Side-chain changes in a nanobody against ribosomal protein bL9

The starting design is a 120-residue nanobody modelled against the large ribosomal subunit protein bL9 of Brucella melitensis biotype 2. All structures and binding effects described here come from computation, and none has been measured.

Target sequence: MEVILLERIGRLGQMGDTVKVKDGYARNFLLPQGKALRANEANKKKFEGQRAQLEAQNLERKNEAQAVADKLNGESFIVVRSAGETGQLYGSVSTRDIAEIITANGFTLHRNQVELNHPIKTIGLHEVSVSLHPEVQVKVMVNIARSTEEAECQAKGEDLTSIEAIYGIEEQPLSEEVFDDEDEAEDQA

Starting nanobody: QVQLVESGGGLVQAGGSLRLSCAASGSVSNIVLAGWYRQAPGKQREVVATSLGKRTIYYADSVKGRFTISRDNDKNTVDLQMNNLKPEDTADYYCRAYDLISPGRGADYWGQGTQVTVSS

Computed backbone of the complex, before any changes:
């Protein structure tokens, strides 16, 4: 199915692009959420008639996201977790955990805005990308430590040798461990 | 390979000022921590000032209020403005950058150092 995008959508294209997508994606996601129109001559004319308003709405949302980005970009957040002597966490730090700590520090953030390929399983300094808008991304520092005192030492660069040793130990997971859907399920209960 | 080049050191009278500058050459991925460290003769290297990300800055108690660290991520530079210098600030000053190349892997770069001598 060909559709006209009403906003930028990741790798598909920009506002106003005509792209071909699978029918299910269009019918279950793009069209119902108002992110696209079916590509036909009537809708092309409709889009061109709405273009200035859609561009203004996108610019307004982008500017609102940029105002948050100006405050959030480059911030650091301390996360205290239990870990073994090698710095391996007994659990992990997920997108939910990161969104919660950022929200607790005065920003409103949903877990799906946190870009993380897999949960963090070690102490140390971790850079995490946050998407506030399709065109506005920032990076934050997640400082994971066994104590507040250790987090302060990591921020001073006093424990970076320990961080490198921990990274070197955690080179491969055990083969017998099975990850449940590893995924992704945003709300894994 | 990344190289850090310090400049701005020299001889200054007590109460004077110096500005140290550090520029990274080569290809860097993501400098997450940058800072200045110093080592006086016969002493261990100590932290002077660090910047973690853009906004988390630490200063040693001995330099608070006198020294200011600043970063320019576009130019990959980190500078140290040193005001009201004291003879005890005399040391070799080293620039450091910790580049987080990939998850679980970082590279720790140090400059060759620049000498600061504060005469009484």
């Amino acid at each position: 199915m060909e559709v006209i995008l009403l906003e930028r959508i990741g790798r598909l294209g920009q506002m106003g692009d005509t792209v071909k997508v699978k029918d299910g994606y269009a019918r279950n996601f793009l069209l119902p959420q108002g992110k696209a129109l079916r590509a036909n001559e009537a809708n092309k004319k409709k889009f061109e008639g709405q273009r200035a308003q859609l561009e203004a709405q996108n610019l307004e949302r982008k500017n609102e996201a940029q105002a948050v980005a100006d405050k959030l970009n480059g911030e650091s957040f301390i996360v205290v977790r239990s870990a073994g002597e090698t710095g391996q966490l007994y659990g992990s730090v997920s997108t939910r955990d990161i969104a919660e700590i950022i929200t607790a520090n005065g920003f409103t953030l949903h877990r799906n805005q946190v870009e993380l390929n897999h949960p963090i399983k070690t102490i140390g300094l971790h850079e995490v990308s946050v998407s506030l808008h399709p065109e506005v991304q920032v990076k934050v520092m997640v400082n994971i430590a066994r104590s507040t005192e250790e987090a302060e030492c990591q921020a001073k660069g006093e424990d970076l040798t320990s961080i490198e040793a921990i990274y070197g130990i955690e080179e491969q997971p055990l083969s017998e461990e099975v990850f449940d859907d590893e995924d992704e399920a945003e709300d894994q209960a | 390979q990344v190289q850090l080049v310090e400049s701005g050191g020299g001889l200054v009278q007590a109460g004077g000022s110096l500005r140290l500058s550090c520029a990274a050459s080569g290809s860097v991925s993501n400098i997450v921590l940058a800072g200045w460290y110093r080592q006086a003769p016969g002493k261990q290297r100590e932290v002077v000032a660090t910047s973690l990300g853009k906004r988390t800055i630490y200063y040693a108690d001995s330099v608070k209020g006198r020294f200011t660290i600043s970063r320019d991520n576009d130019k990959n530079t980190v500078d140290l403005q040193m005001n009201n210098l004291k003879p005890e600030d005399t040391a070799d000053y080293y620039c450091r950058a910790y580049d987080l190349i990939s998850p679980g892997r970082g590279a720790d770069y140090w400059g060759q150092g620049t000498q600061v001598t504060v005469s009484s």

Numbering runs sequentially along each chain, with no antibody scheme. In CDR2, the nanobody's Leu52 rests on a hydrophobic patch formed by target Leu125, Met141 and Ala155. Lys54, Arg55 and Thr56 hydrogen-bond along the target's Asp70 to Ser76 stretch, where Arg55 also forms a salt bridge with Glu75. In CDR1, Asn30 hydrogen-bonds to target Glu127 and Val32 touches Met141. Framework Tyr37, CDR2 Thr50 and CDR3 Arg96 bond to the target backbone from Ala155 to Gly157, while Tyr58 lies against target Lys156. Also in CDR3, Tyr98 meets target Leu160 and Leu100 meets Glu127.

Each variant changes the working design, the best nanobody so far, and is compared with it.

The first variant combines Val32Ala, Leu52Arg, Tyr98Phe and Asp108Glu. It scores below the starting design and has no reliable pose. Arginine brings a charge to the target's Leu125 and Met141 patch, while alanine offers Met141 less surface than valine did. Either could contribute, as could the CDR3 changes.

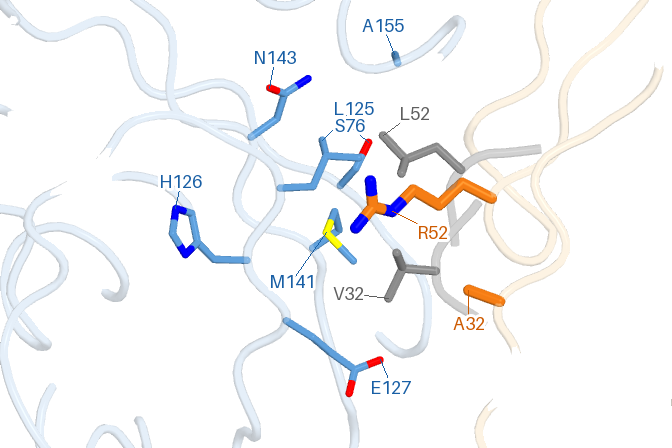
Leu52Arg and Val32Ala laid onto the earlier pose near target Leu125, Met141 and Ala155, with old side chains gray, new ones orange and target residues blue. In every panel, a dashed line is a polar contact in that particular model; only those that persist from model to model count as bonds in the text.

With Gly53Leu and Lys54Ala in CDR2, the modelled interaction gets stronger, and both changes are kept. Gly53 only grazed target Gly74, whereas leucine lies against Gly74, Val140 and Met141. The added hydrophobic contact may outweigh the losses: position 54 gives up its backbone bond to Gly74, Thr50 its bond to Ala155, and Arg55 its salt bridge.

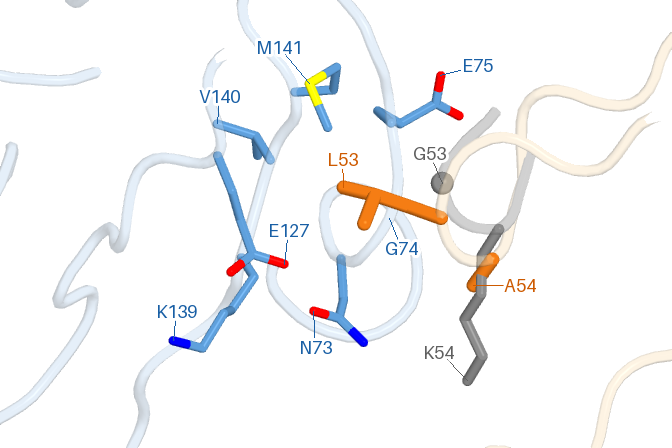
Gly53Leu and Lys54Ala beside target Gly74, Val140 and Met141.

Thr50Ile with Leu52Ile gives a far poorer predicted binder, whose placement is uncertain. Thr50 sat against target Lys156, and isoleucine removes its hydroxyl. At 52, moving the branch closer to the backbone may spoil the fit to the hydrophobic patch.

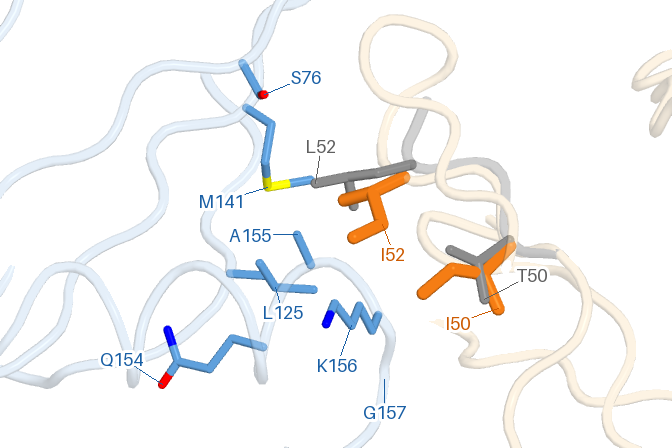
Leu52Ile and Thr50Ile laid onto the earlier pose near target Leu125, Met141 and Lys156.

Val32Leu and Arg105Met together score far below the working design. Val32 lay against target Glu127 and Met141, and CDR3 Arg105 against Tyr167. A longer side chain might crowd the former site, but no dependable pose is available to show it.

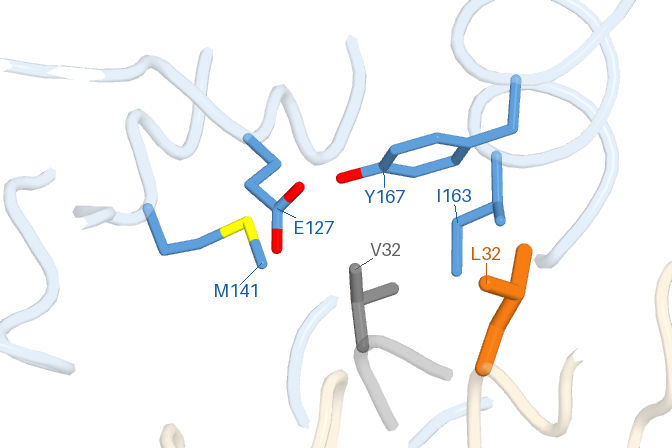
Val32Leu near target Glu127 and Met141.

When Tyr58Pro is paired with Tyr98Pro, the modelled interaction gets much weaker and no pose is convincing. The aromatic rings covered target Lys156 and Leu160. Proline has less reach and constrains the backbone, so both packing and loop shape may suffer.

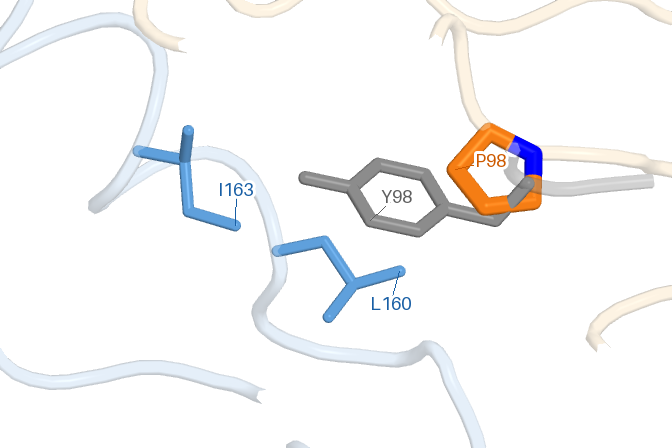
Tyr98Pro laid onto the earlier pose near target Leu160 and Ile163.

A variant carrying Leu53Gln, Arg96Thr, Tyr98Leu and Leu100Val is far inferior by the score and cannot be placed reliably. Glutamine puts a polar group where leucine met target Val140 and Met141. The CDR3 changes shorten side chains that reached Gly157, Leu160 and Glu127, and threonine is probably too short to replace arginine's hydrogen bond.

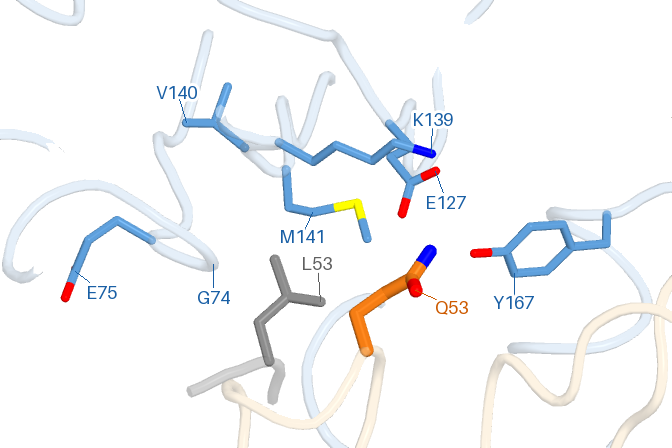
Leu53Gln near target Gly74, Val140 and Met141.

Leu53Gly with Thr56Gln also yields a much poorer predicted binder, without a settled pose. Glycine removes the leucine's packing, and the longer glutamine may be unable to reproduce threonine's hydrogen bond to target Ser76. The starting design had a pose with Gly53, which casts some suspicion on Gln56.

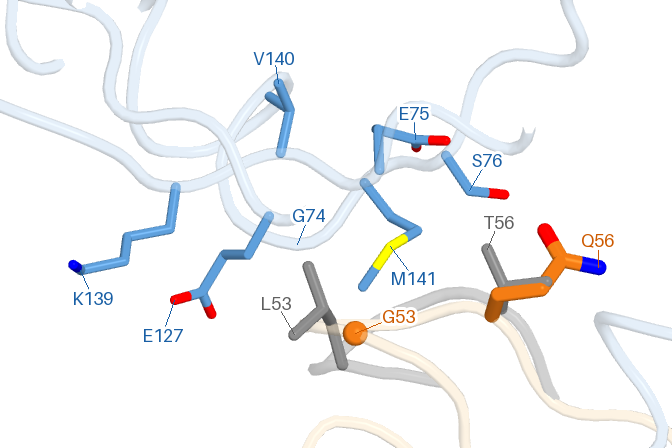
Leu53Gly and Thr56Gln laid onto the earlier pose near target Gly74, Ser76 and Met141.

Thr50Asp, Leu52Met, Leu53Pro and Arg96Pro score far below the working design, leaving the pose unresolved. Three of these alter CDR2 where it met target Lys156 and the Met141 patch, and Pro96 cannot donate arginine's bond to Gly157. The prolines could also distort both loops.

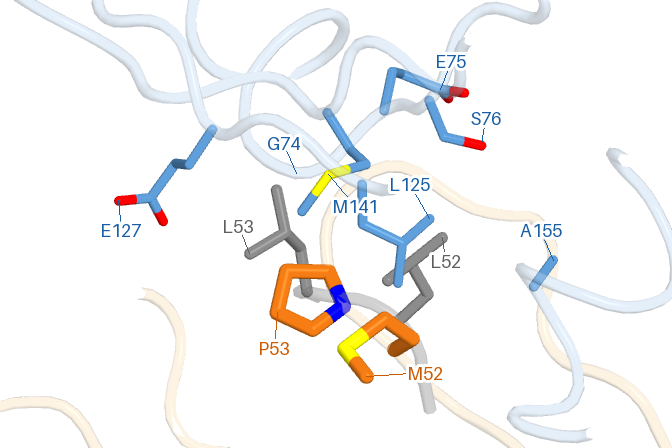
Leu53Pro and Leu52Met laid onto the earlier pose near target Gly74, Leu125 and Met141.

Asn30Ser with Leu100Phe is superior by the score and becomes the working design. Serine keeps the hydrogen bond to target Glu127. Phenylalanine keeps leucine's contact with Glu127 and extends to His126, so broader coverage of this strand is a plausible benefit. Arg55 regains its salt bridge to Glu75 but loses a backbone bond to Gly74.

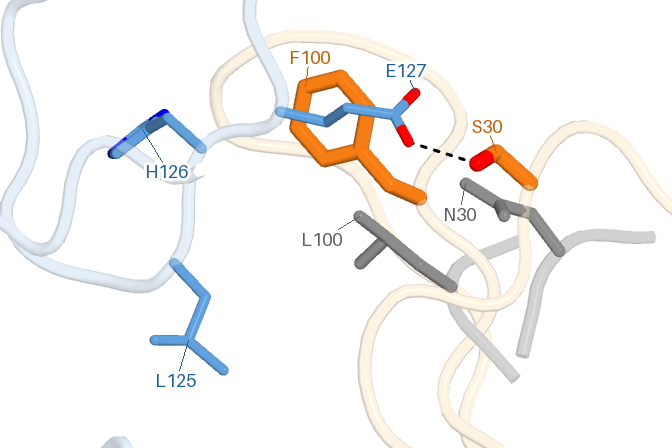
Leu100Phe and Asn30Ser beside target Leu125, His126 and Glu127.

On making Leu52Phe and Arg96Lys, the modelled interaction gets far weaker, with no trustworthy pose. A rigid ring may not fit leucine's place among target Leu125, Met141 and Ala155. Lysine preserves the charge at 96 but lacks the flat guanidinium group of the arginine that bonded to Gly157.

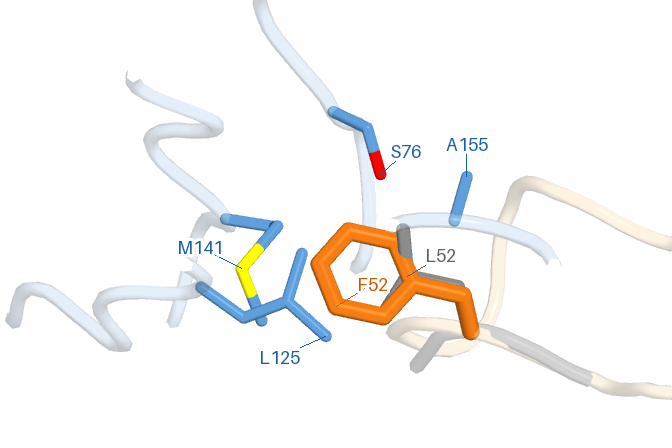
Leu52Phe laid onto the earlier pose near target Leu125, Met141 and Ala155.

Leu52Ile and Pro103Val produce a far poorer predicted binder. The nanobody adopts a different pose, with Ile52 on target Gly157 and Ile163, away from leucine's patch. In CDR3, a faint contact between Pro103 and target His126 gives way to equally faint ones between valine and Glu164 and Gly168. Hydrophobicity alone seems insufficient at 52, although the valine may also drive the move.

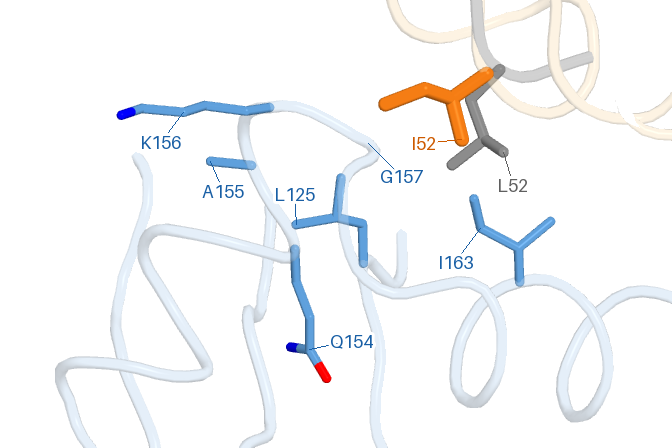
Leu52Ile near target Gly157 and Ile163, with the old binder laid onto the new pose.

Ser30Asn with Asp108Ser scores about level with the working design, and neither change is kept. Either residue at 30 bonds to target Glu127. Ser108 removes a negative charge close to target Glu164 but finds no steady partner in the shifted pose. Relieving that repulsion brings no net gain in this pairing.

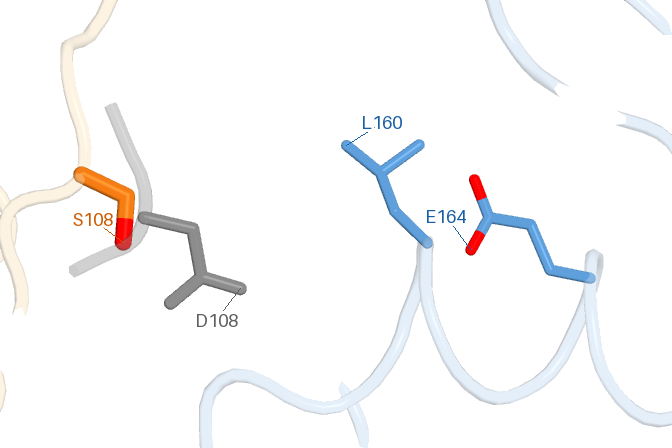
Asp108Ser near target Leu160 and Glu164.

The CDR1 pair Ser30Glu and Leu33Ser is far inferior by the score and lacks a credible pose. Glutamate replaces a hydrogen-bond partner of target Glu127 with a like charge, which probably repels it. Serine also removes hydrophobic bulk, though Leu33 only brushed target Ala155, Gly157 and Leu160.

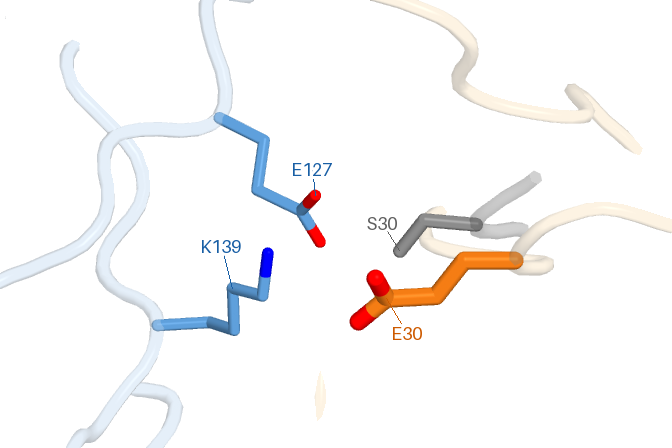
Ser30Glu laid onto the earlier pose near target Glu127 and Lys139.

Leu52Trp, Leu53Phe, Thr56His and Tyr58Glu make the modelled interaction much weaker, and no placement is reliable. Three larger rings in CDR2 may overcrowd the target surface around Met141 and Ser76. Glutamate could in principle pair with target Lys156, but it gives up tyrosine's broad contact there.

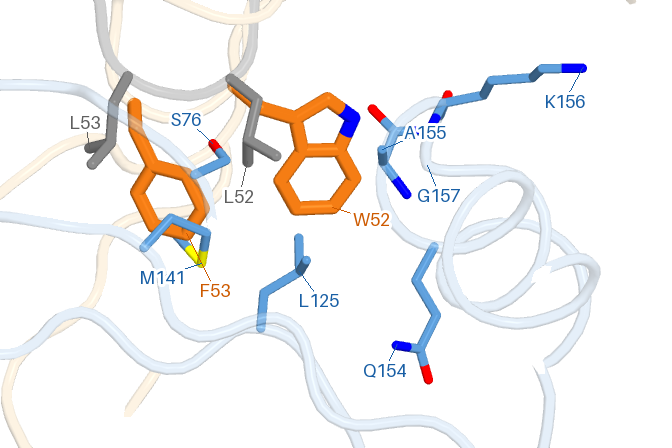
Leu52Trp and Leu53Phe laid onto the earlier pose near target Ser76, Leu125 and Met141.

Tyr58His with Asp108Ser gives a better predicted binder, and both are carried forward. Histidine keeps a ring against target Lys156. This time Ser108 touches and hydrogen-bonds to target Glu164, and Arg96 gains a salt bridge to the same glutamate. Leu33 also reaches target Leu125, and Pro103 reaches Ile120. Removing the like charge may let CDR3 settle closer, but the earlier neutral result suggests that the benefit depends on the accompanying residues.

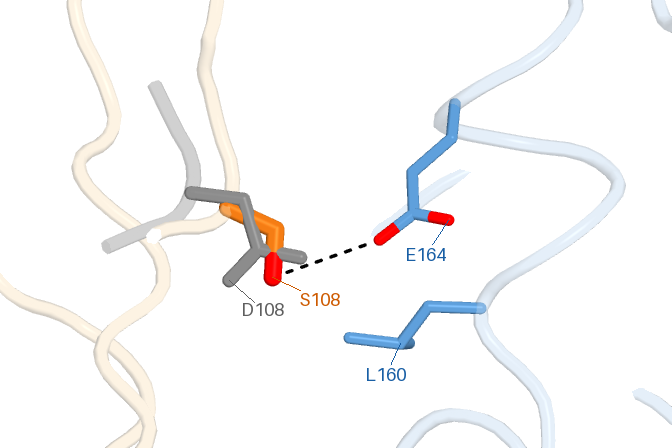
Asp108Ser beside target Leu160 and Glu164.

The combination of Leu53Gly, His58Tyr, Tyr98Ile and Phe100Leu scores far below the working design. The pose shifts, with Gly53 only skimming target Gly74 and Tyr58 still on Lys156. Tyr98 had rested on target Ile163 and Tyr167, whereas isoleucine just brushes Leu160 and Ile169. Position 100 leaves the Leu125 to Glu127 strand for Tyr167. Losing both CDR3 rings may explain the drop, which a new backbone bond from Ala54 to Gly74 does not offset.

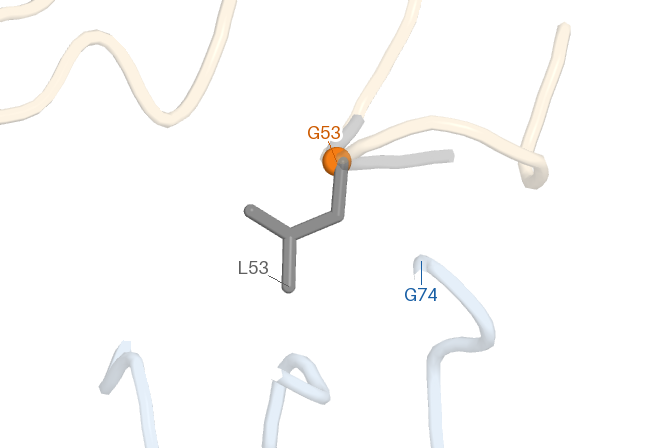
Leu53Gly near target Gly74, with the old binder laid onto the new pose.

With Ala34Val, Leu53Gly, Asp99Gln and Arg105Ser, the variant scores above the working design and replaces it. Positions 34 in CDR1 and 99 in CDR3 have no steady target contact before or after. Ser105 loses arginine's faint contacts with target Tyr167 and Glu170, and Gly53 gives up leucine's packing. As the pose shifts, Tyr37 moves its backbone partner from target Gly157 to Lys156, Thr50 moves from Lys156 to Ala155, and Leu52 gains contact with Ser76. The changed residues' own contacts do not explain the gain, so it may come indirectly from loop shape.

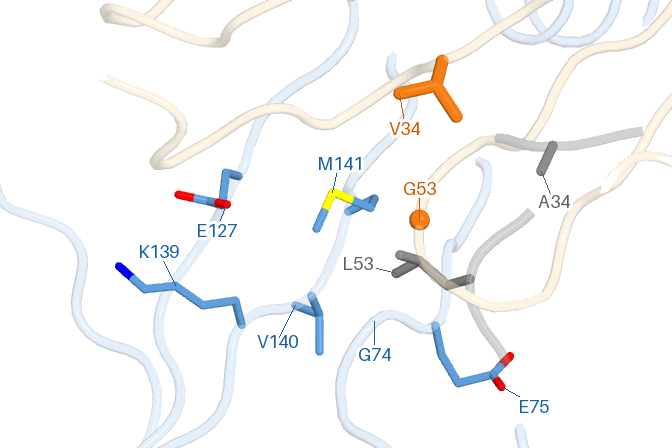
Leu53Gly and Ala34Val, with target Gly74, Val140 and Met141.

Ser30Gly, Arg55Lys, Phe100Pro and Tyr109Leu are inferior by the score and are not kept. Gly30 loses the bond to target Glu127, and Pro100 trades His126 and Glu127 for Leu125. Lys55 makes more bonds to the target backbone between Asp70 and Gly74 but lacks arginine's salt bridge to Glu75. In the shifted pose, CDR3 position 109 moves from target Ala165 to Phe179 and Val32 also leaves Glu127. Reduced contact around the two glutamates may outweigh the added bonds.

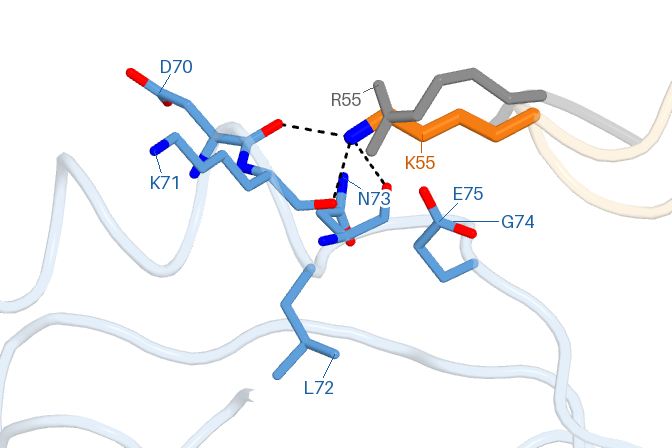
Arg55Lys beside the target stretch from Asp70 to Glu75.

The best design overall is the one made by adding Ala34Val, Leu53Gly, Asp99Gln and Arg105Ser. It scores far above the start, with a confidently predicted interface. It also carries Asn30Ser, Lys54Ala, Tyr58His, Leu100Phe and Asp108Ser, and position 53 is glycine again.

Final nanobody: QVQLVESGGGLVQAGGSLRLSCAASGSVSSIVLVGWYRQAPGKQREVVATSLGARTIHYADSVKGRFTISRDNDKNTVDLQMNNLKPEDTADYYCRAYQFISPGSGASYWGQGTQVTVSS

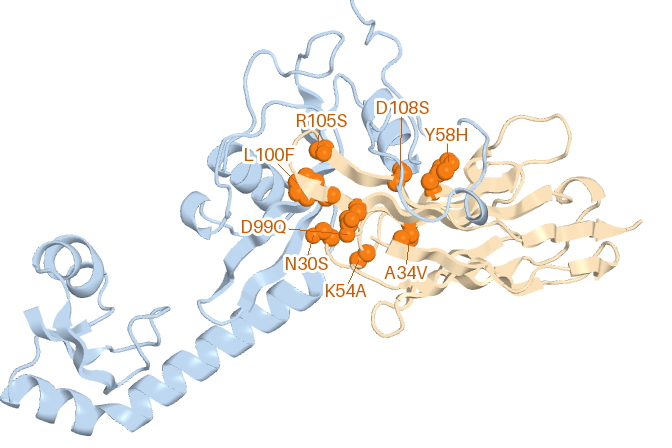
The final complex, with the target pale blue, the binder pale orange and side chains that differ from the start as orange spheres.

Because changes always came in groups, the preferences at single positions are inferences. The predictions favor leucine at nanobody position 52 on target Leu125, Met141 and Ala155, with Val32 and Leu33 alongside. Every variant replacing Leu52 scored lower, whether the substitute was charged, aromatic or aliphatic. Position 53 is less demanding, since both glycine and leucine appear in improved designs.

Around that patch, the predictions favor a small, neutral hydrogen-bond donor at 30 for target Glu127, Arg55 for Glu75 and the nearby backbone, and Thr56 for Ser76. Tyr37, Thr50 and Arg96 supply bonds to the target backbone from Ala155 to Gly157. Rings suit position 58 against target Lys156, 98 against Leu125 and Leu160, and 100 against His126 and Glu127. Neutral serine suits 108, where the final CDR3 pairs its backbone with target Ile163 and Ala165.

The predictions argue against acidic side chains facing target Glu127 or Glu164, new prolines at contact positions, extra bulk at 52, and giving up the CDR3 aromatic rings.